The target was a DUF3876 domain-containing protein from Alistipes, and the sequence used may represent just one domain of it.

Target sequence: MHGRDNGTDSAQELHRWFDMREAAGVWRSREGSPAVRIFHNDTRKKGGYLIEVAYDRKTVLRRPIRHLWGNIRYFDLWGRIVLFYDAGRDVLTLAGYGDYYREEE

The site combined strands and loops. The target's strands supplied V53, A54, Y55, D56, T59, V60, L61, I81, Y97 and G98, and its loops supplied E31, G32, S33, P34, L77, W78 and G96. The binder was a helical miniprotein of 91 residues.

Starting binder sequence: SPEAERIFAKIAEFDKHADNLGSPEGEKALRDLINEAEDFVKRHPQLKDIFDHVRDEFNEKKRKGEPLDEPYFKIGVMMFRQKLRYTLKHQ

Predicted starting complex, target first:
């Protein structure tokens, strides 16, 4: 988002707005996409959130979750992957990889 | 799609060697997958970004004589498979 006069602010995008704390957890796709885990980076004061993408339990890659303008959250792993979280349904969506459902534990 | 089925077969072959990518068999499996997918990816631009990253990293490791980074390629191929499935589902 480049213009401050487009009529959109952070509050108006509530269906896409979320606190990263709400998206923390372990997430599993029902369509075979790699499982992901979202957690706070505790190794730094004021550290941000990380997403961990898993081939299996022992084979993972971590990427920082970043902001783009207008409250868009994403990470870079072979291209940019935008995140959406629907608090009403408790569903995480990764653009191009589908919906994820929170795993117990 | 016959092309997609051949690509999925190469992905399955890659998965057989995923824990031993430094072997000649693992390297061949990854190279065969890249070669099989290249023309298909040209016709499906949504796959290009992830495919190019996997291919370019493979070529860079070979150019430098460095071992393949197993987590990087294992996850990259798994993500490519899923993006391929997503692409085919929405054609």
């Amino acid at each position: 988002m480049h213009g401050r006069d487009n009529g959109t602010d952070s509050a108006q995008e509530l269906h896409r707005w979320f606190d990263m704390r709400e998206a923390a957890g372990v997430w599993r796709s029902r369509e075979g996409s790699p499982a992901v885990r979202i957690f706070h980076n505790d190794t730094r004061k004021k550290g941000g959130y990380l997403i961990e993408v898993a081939y299996d339990r022992k084979t993972v890659l971590r990427r920082p979750i970043r902001h783009l303008w207008g409250n868009i959250r994403y990470f870079d792993l072979w291209g940019r992957i935008v995140l959406f979280y629907d608090a009403g349904r408790d569903v995480l969506t990764l653009a191009g990889y589908g919906d994820y459902y929170r795993e117990e534990e | 799609s016959p092309e997609a089925e051949r690509i999925f077969a190469k992905i399955a072959e890659f998965d057989k060697h995923a824990d031993n990518l430094g072997s000649p068999e693992g390297e061949k499996a990854l190279r065969d997958l890249i070669n099989e997918a290249e023309d298909f990816v040209k016709r499906h631009p949504q796959l290009k970004d992830i495919f190019d990253h996997v291919r370019d990293e493979f070529n860079e490791k070979k150019r430098k004589g460095e071992p393949l980074d197993e987590p990087y390629f294992k996850i990259g191929v798994m993500m490519f498979r899923q993006k391929l499935r997503y692409t085919l589902k929405h054609q």

All structures and binding effects described here were computed, not measured, and may be mistaken.

The binder began with its fourth helix lying across the site. Its I75, M78 and M79 met the target's hydrophobic and aromatic side chains, while its Q82 and K89 reached the loop carrying target E31. From the third helix, binder I50, H53 and V54 rested against target W78. Each variant was compared with the parent sequence, meaning the best design up to that point, and every substitution was in the binder.

R81H, in the fourth helix, gave a poorer predicted binder. The arginine had only grazed target G32, and the histidine made no lasting contact. Binder I75 picked up target T59, but the neighboring Q82 lost its hydrogen bond to the backbone of target E31. The cost may therefore have been indirect, with the shorter ring altering how this part of the helix sat against the loop. R81 was retained.

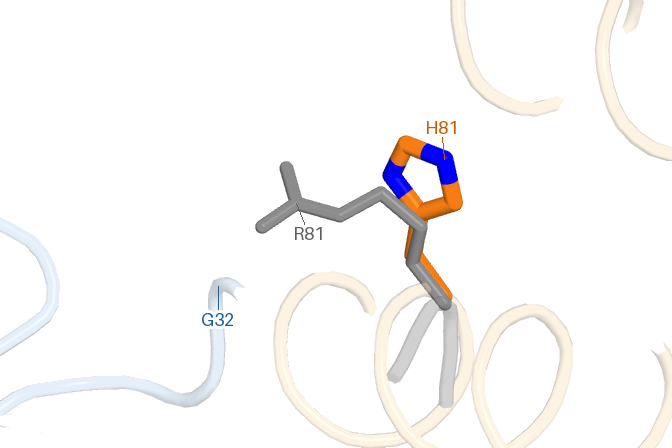
R81H beside target G32, with the old side chain in gray, the new one in orange and target residues in blue. Only one of the repeated predictions is pictured each time, with dashes for its possible hydrogen bonds; only those that persist from model to model count as bonds in the text.

D49S, in the third helix, left predicted affinity essentially unchanged. The aspartate had brushed target W78, G79 and R80, and the serine still brushed W78 and G79. Although an acid near an arginine might look useful, no salt bridge had been modelled, and the charge appeared dispensable. The parent sequence stayed as it was.

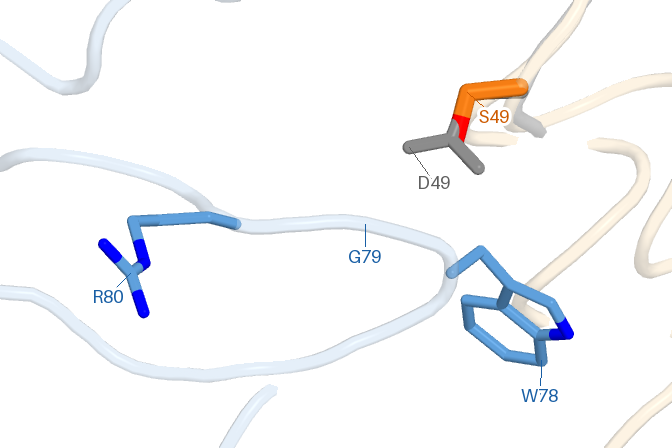
D49S with target W78, G79 and R80.

I75V, in the fourth helix, was predicted to be tolerated, though it brought no gain and was not adopted. The isoleucine had been nestled among target V53, Y55, V60, L61 and W78, and valine reached all of these except V60. Valine is also branched and nonpolar, just one carbon smaller, which probably let it cover enough of the same hydrophobic patch.

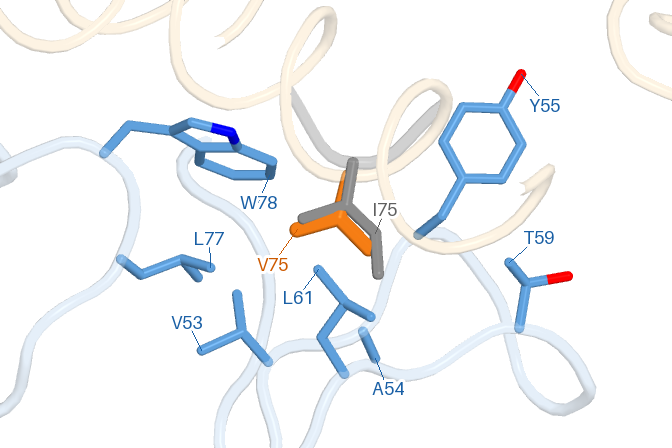
I75V among target V53, A54, Y55, T59, L61, L77 and W78.

The pair M79I and K83D, both in the fourth helix, was predicted to be severely damaging and was discarded. The variant could not be placed on the target with confidence, so its contacts were unknown. In the parent sequence, M79 had fitted among target P34, L77, W78 and Y97, and K83 had lain against Y97. A branched isoleucine may have been unable to follow methionine's flexible path, and aspartate both shortened the side chain at 83 and reversed its charge. Either could have been responsible.

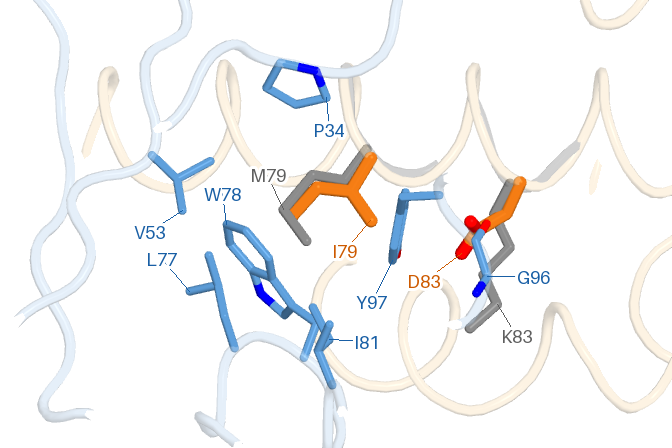
M79I and K83D laid onto the earlier design's pose, with target P34, V53, L77, W78, I81, G96 and Y97.

With Y72F, also in the fourth helix, predicted affinity stayed about level. The tyrosine had both rested on target W78 and hydrogen-bonded to it. Phenylalanine, lacking the hydroxyl, kept only the packing, which suggested that this hydrogen bond was worth little. The parent sequence kept its tyrosine.

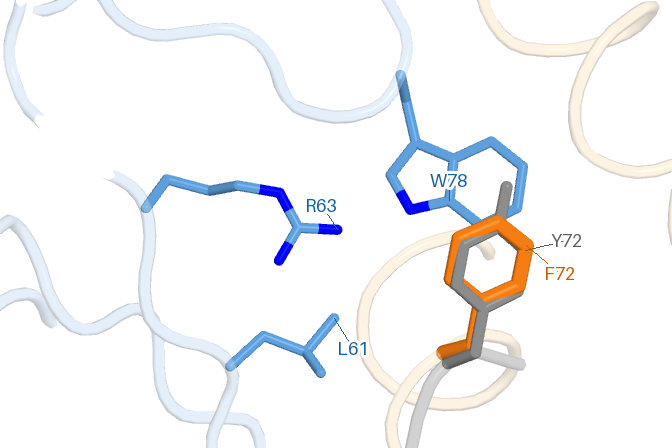
Y72F near target L61, R63 and W78.

K89H, near the binder's C terminus, was neither a better nor a poorer predicted binder, and it was set aside. The lysine had formed a salt bridge with target E31, whereas the shorter, mostly uncharged histidine had no regular partner on the target. Ion pairs at the rim of an interface compete with water and often contribute little, which may explain why this one could be spared.

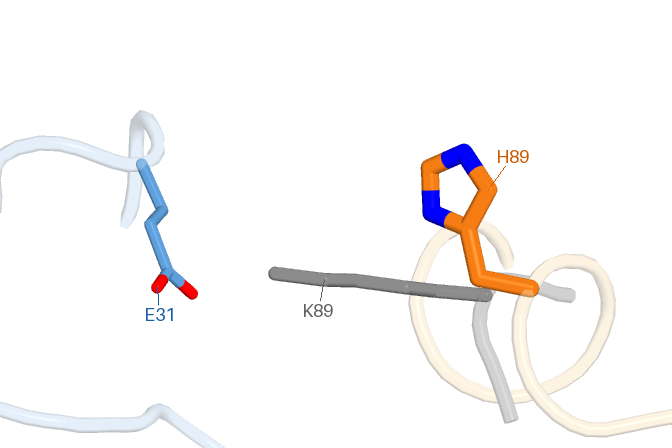
K89H and target E31.

Combining I75Q with K83M made predicted affinity far lower. No reliable bound arrangement emerged, and neither substitution was kept. Glutamine would have brought a polar amide into the hydrophobic patch around target V53, V60 and L61, while methionine removed the charge from the side chain lying on target Y97. Burying the amide was a plausible cause, but the pair did not separate the two effects.

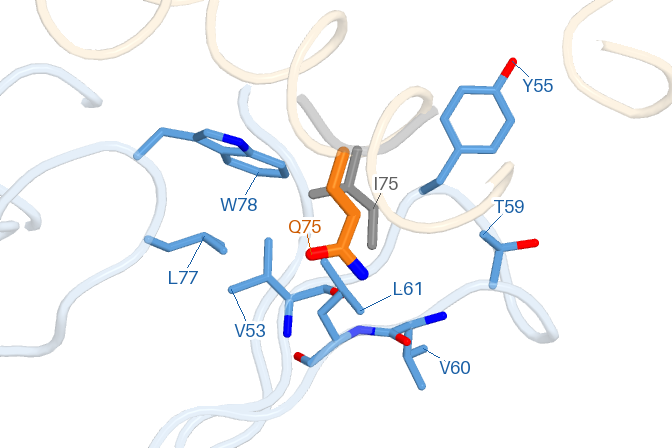
I75Q laid onto the earlier design's pose, with target V53, Y55, T59, V60, L61, L77 and W78.

D49G together with K89R produced a better predicted binder. Glycine gave up the aspartate's faint contacts with target W78, G79 and R80, and arginine preserved the salt bridge to target E31. More changed around target W78. Binder E57 and F73 came to rest on it, I75 lost touch with it, and Y72 now hydrogen-bonded to it through the backbone instead of the side chain. That repacking may have accounted for the gain, although it could not be assigned to either substitution. Both entered the parent sequence.

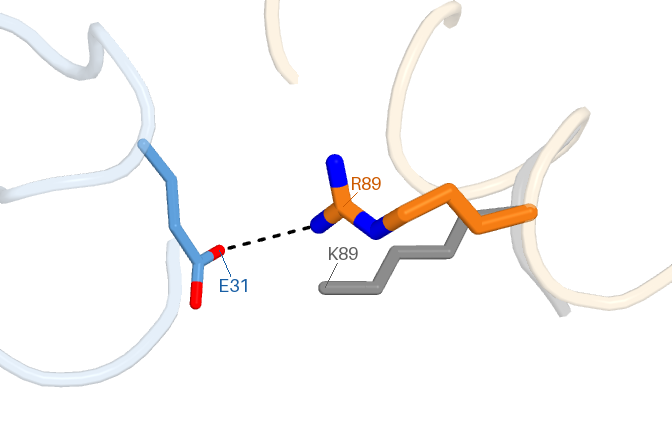
K89R and target E31.

Predicted affinity was higher with Q82R, in the fourth helix. The glutamine had hydrogen-bonded to the backbone of target E31 and lain against G32, S33 and Y97. Arginine kept that packing and extended it to E31, formed salt bridges with target D5 and E31, and hydrogen-bonded to S33 and the backbone of Y97. Its length and its broad, charged guanidinium group seemed well suited to linking the acidic loop with the nearby strand.

Elsewhere, binder I75 regained target W78, K83 found the backbone of target G96, and D19 moved away from the like charge of target D56. Binder D15 lost its hydrogen bond to target Y55, and V54 lost contact with target W78. Q82R was carried forward.

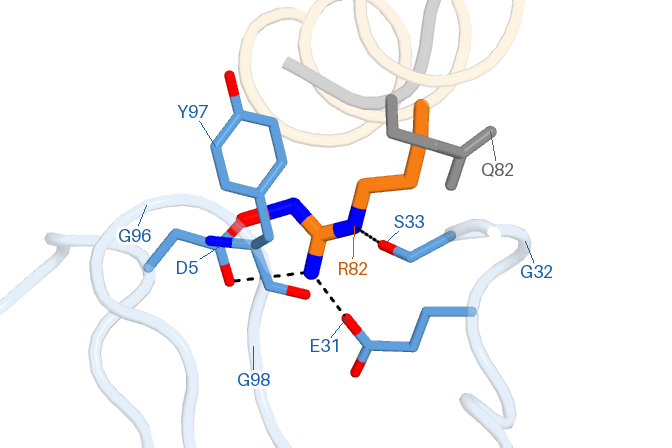
Q82R with target D5, E31, G32, S33, G96, Y97 and G98.

I75R yielded a much poorer predicted binder, for which no dependable binding mode was found. The isoleucine had by then been surrounded by target V53, A54, Y55, V60, L61 and W78. A long, charged side chain would be hard to fit there and costly to strip of water. Together with the tolerance of valine and the failure of the glutamine-containing pair, this pointed to a need for a compact nonpolar residue. I75 remained.

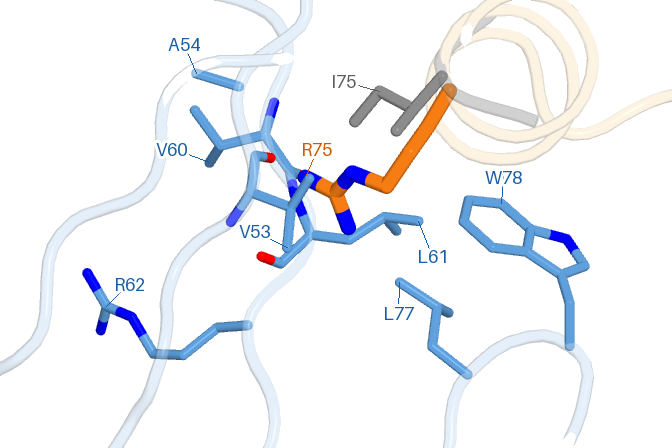
I75R laid onto the earlier design's pose, with target V53, A54, V60, L61, R62, L77 and W78.

Y72D was predicted to be advantageous and joined the parent sequence. The aspartate still lay against target W78 but lacked the tyrosine's hydrogen bond, and binder H53 now hydrogen-bonded to W78 instead. Binder I75 gained target T59 as P71 lost it, K83 lost its bond to the backbone of target G96, and D19 again approached target D56.

These mixed changes offered no simple explanation. Since phenylalanine had made no difference, removing the ring may have let the neighbors settle better around W78. Aspartate also tends to stabilize the first turn of a helix, which could have helped here.

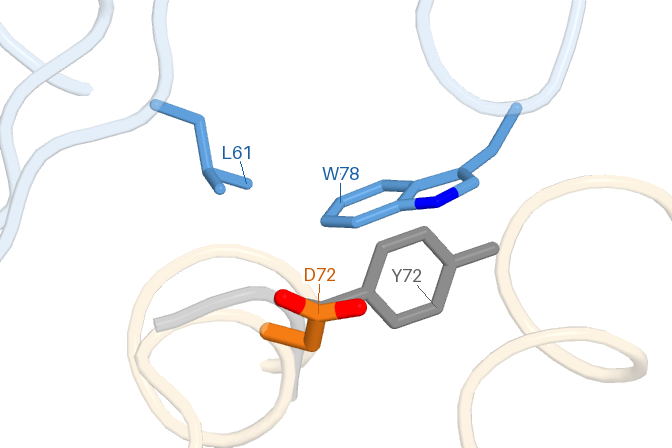
Y72D beside target L61 and W78.

I50V, in the third helix, raised predicted affinity and was also kept. Valine packed against target W78 as isoleucine had, and binder K83 gained contact with target G96. The slightly smaller side chain may have allowed a closer fit while keeping a nonpolar surface against the indole, though the contacts alone said little about the gain.

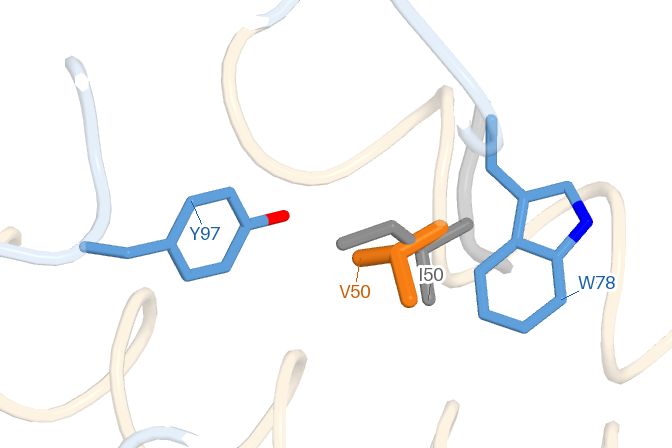
I50V with target W78 and Y97.

R89F had no appreciable effect on predicted affinity. In this parent sequence the arginine was only skimming target E31, and phenylalanine made no persistent contact. As with histidine earlier, losing the positive charge cost little, consistent with a position at the fringe of the site. R89 was left in place.

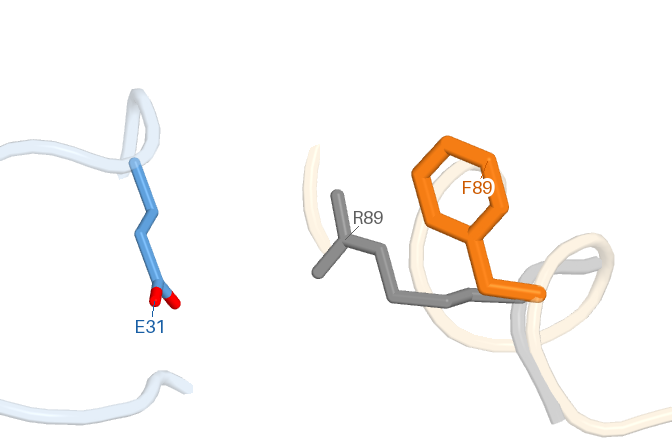
R89F and target E31.

A18L with K83F was predicted to be highly damaging, and the way this variant bound could not be modelled with confidence. A18, in a binder loop, had just reached target Y55, while K83 had lain against target G96 and Y97. Leucine added bulk to the loop, and phenylalanine replaced a flexible, charged chain with a rigid ring. Crowding at either place was possible, and both substitutions were dropped.

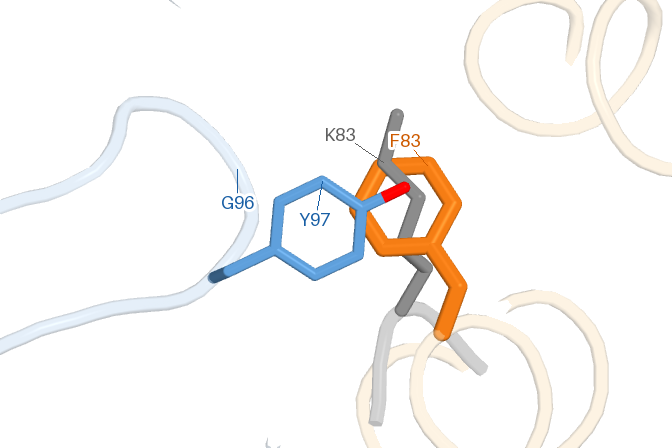
K83F laid onto the earlier design's pose, with target G96 and Y97.

R82I sharply lowered predicted affinity. Isoleucine still packed against target G32, S33 and Y97, but it could not reproduce the arginine's salt bridge to E31 or its hydrogen bond to the backbone of Y97. Binder Y86 moved in to hydrogen-bond with target E31 and touch G96, while K83 lost G96. This rearrangement apparently could not make up for the missing polar interactions, and R82 was retained.

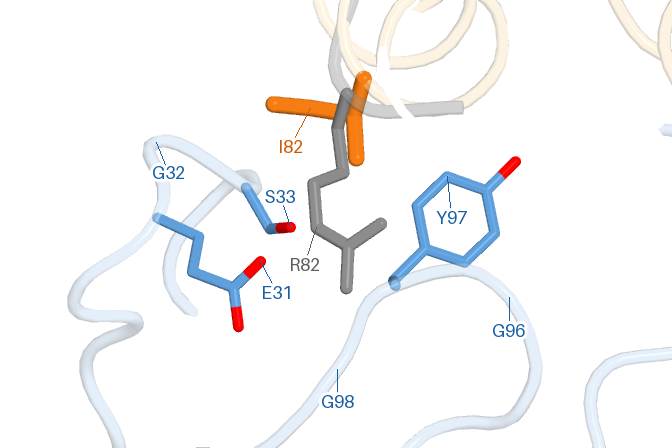
R82I with target E31, G32, S33, G96, Y97 and G98.

The variant carrying D72E and R82K was a far poorer predicted binder and was not taken forward. Glutamate kept the contact with target W78 and added L61. Lysine preserved the packing on target E31, S33 and Y97 and the salt bridge to E31, but lost the hydrogen bond to the backbone of Y97. Binder K83 again slipped off target G96. Glutamine and isoleucine at 82 had also lacked that hydrogen bond, hinting that arginine offered more than charge, but D72E could equally have contributed to the loss.

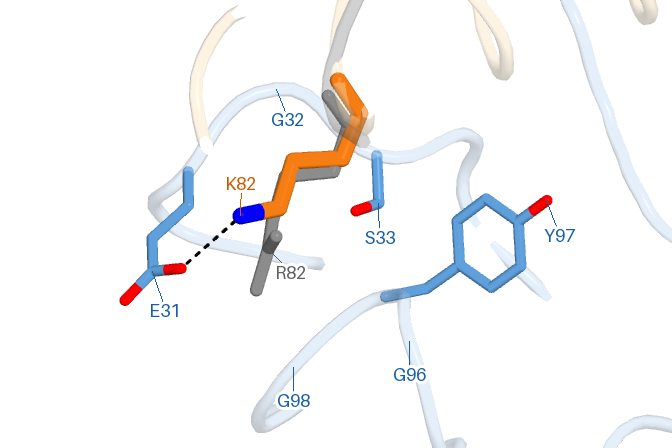
R82K with target E31, G32, S33, G96, Y97 and G98.

For A18V, predicted affinity was much lower. The alanine had made only marginal contact with target Y55, yet the valine variant had no convincing placement on the target. So light a contact did not explain so large an effect. A larger side chain may have disturbed the binder's loop or crowded Y55. That would also fit the earlier A18L pair, whose failure therefore need not have come from K83F. The parent sequence kept A18.

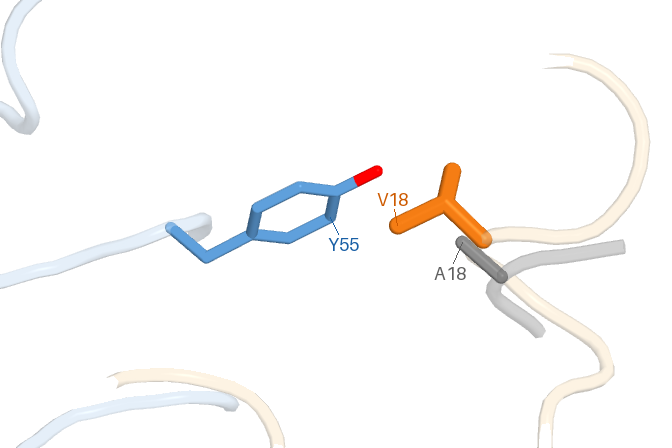
A18V laid onto the earlier design's pose, beside target Y55.

V50T was predicted to be damaging. Threonine has nearly the shape of valine, with a hydroxyl in place of one methyl group. It formed a hydrogen bond to target Y97 but no longer packed against target W78. The nonpolar contact, which both isoleucine and valine had supplied, seemed to be worth more than the new bond, and V50 stayed.

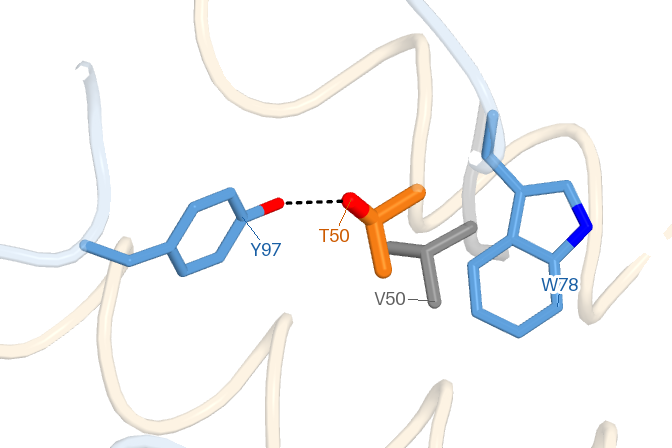
V50T with target W78 and Y97.

R85W, in the fourth helix, gave a much poorer predicted binder. The arginine had hydrogen-bonded to the backbone of target E31, whereas tryptophan found no stable contact. Other parts of the interface shifted too. Binder P71 moved from target L61 to T59, and D72 left target W78. Binder V50 gained a backbone hydrogen bond with target W78, Y86 reached target G96, and D19 drew away from target D56, but these did not compensate. The arginine had probably helped hold the helix against the E31 loop, and it was retained.

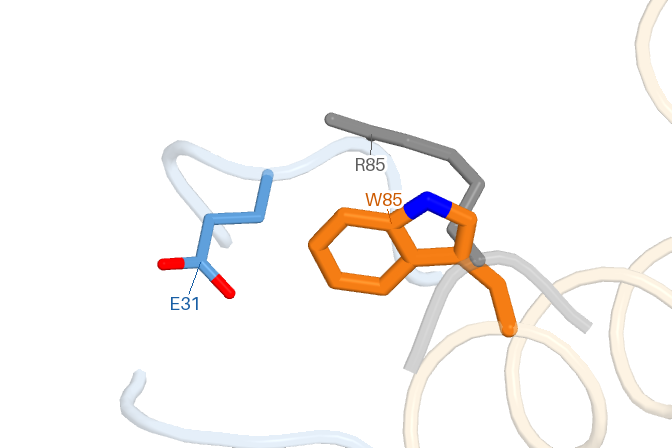
R85W and target E31.

The best design overall carried D49G, I50V, Y72D, Q82R and K89R. It was a far better predicted binder than the starting sequence, and its interface was modelled with confidence.

Final binder sequence: SPEAERIFAKIAEFDKHADNLGSPEGEKALRDLINEAEDFVKRHPQLKGVFDHVRDEFNEKKRKGEPLDEPDFKIGVMMFRRKLRYTLRHQ

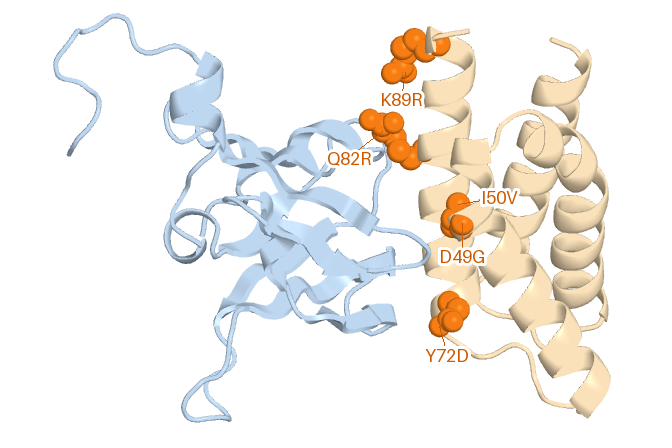
The whole final complex, with the target in pale blue, the binder in pale orange and the side chains that differ from the start as orange spheres.

The predictions favored a hydrophobic center on the binder's fourth helix. Position 75 needed a compact nonpolar side chain, isoleucine or valine, against target V53, Y55, L61 and W78, and arginine there was strongly disfavored. Binder M78 and M79 extended this surface over target P34, Y55, L77 and Y97, although neither was tested alone. Around target W78, the preferred arrangement had a small nonpolar valine at 50 and aspartate in place of an aromatic ring at 72, with binder H53 providing a hydrogen bond.

At the polar end of the site, the predictions favored arginine at binder position 82, linking target E31 to the backbone of Y97, and arginine at 85, bonded to the backbone of E31. Binder K83 lay on target G96 and Y97. Every variant that replaced it fared badly, but each also carried another substitution, so its importance remained uncertain. Positions 49 and 89 were permissive. The changes to avoid were a polar side chain at 50, a hydrophobic one at 82 or 85, and, despite the slight target contacts at these positions, added bulk at 18 or histidine at 81.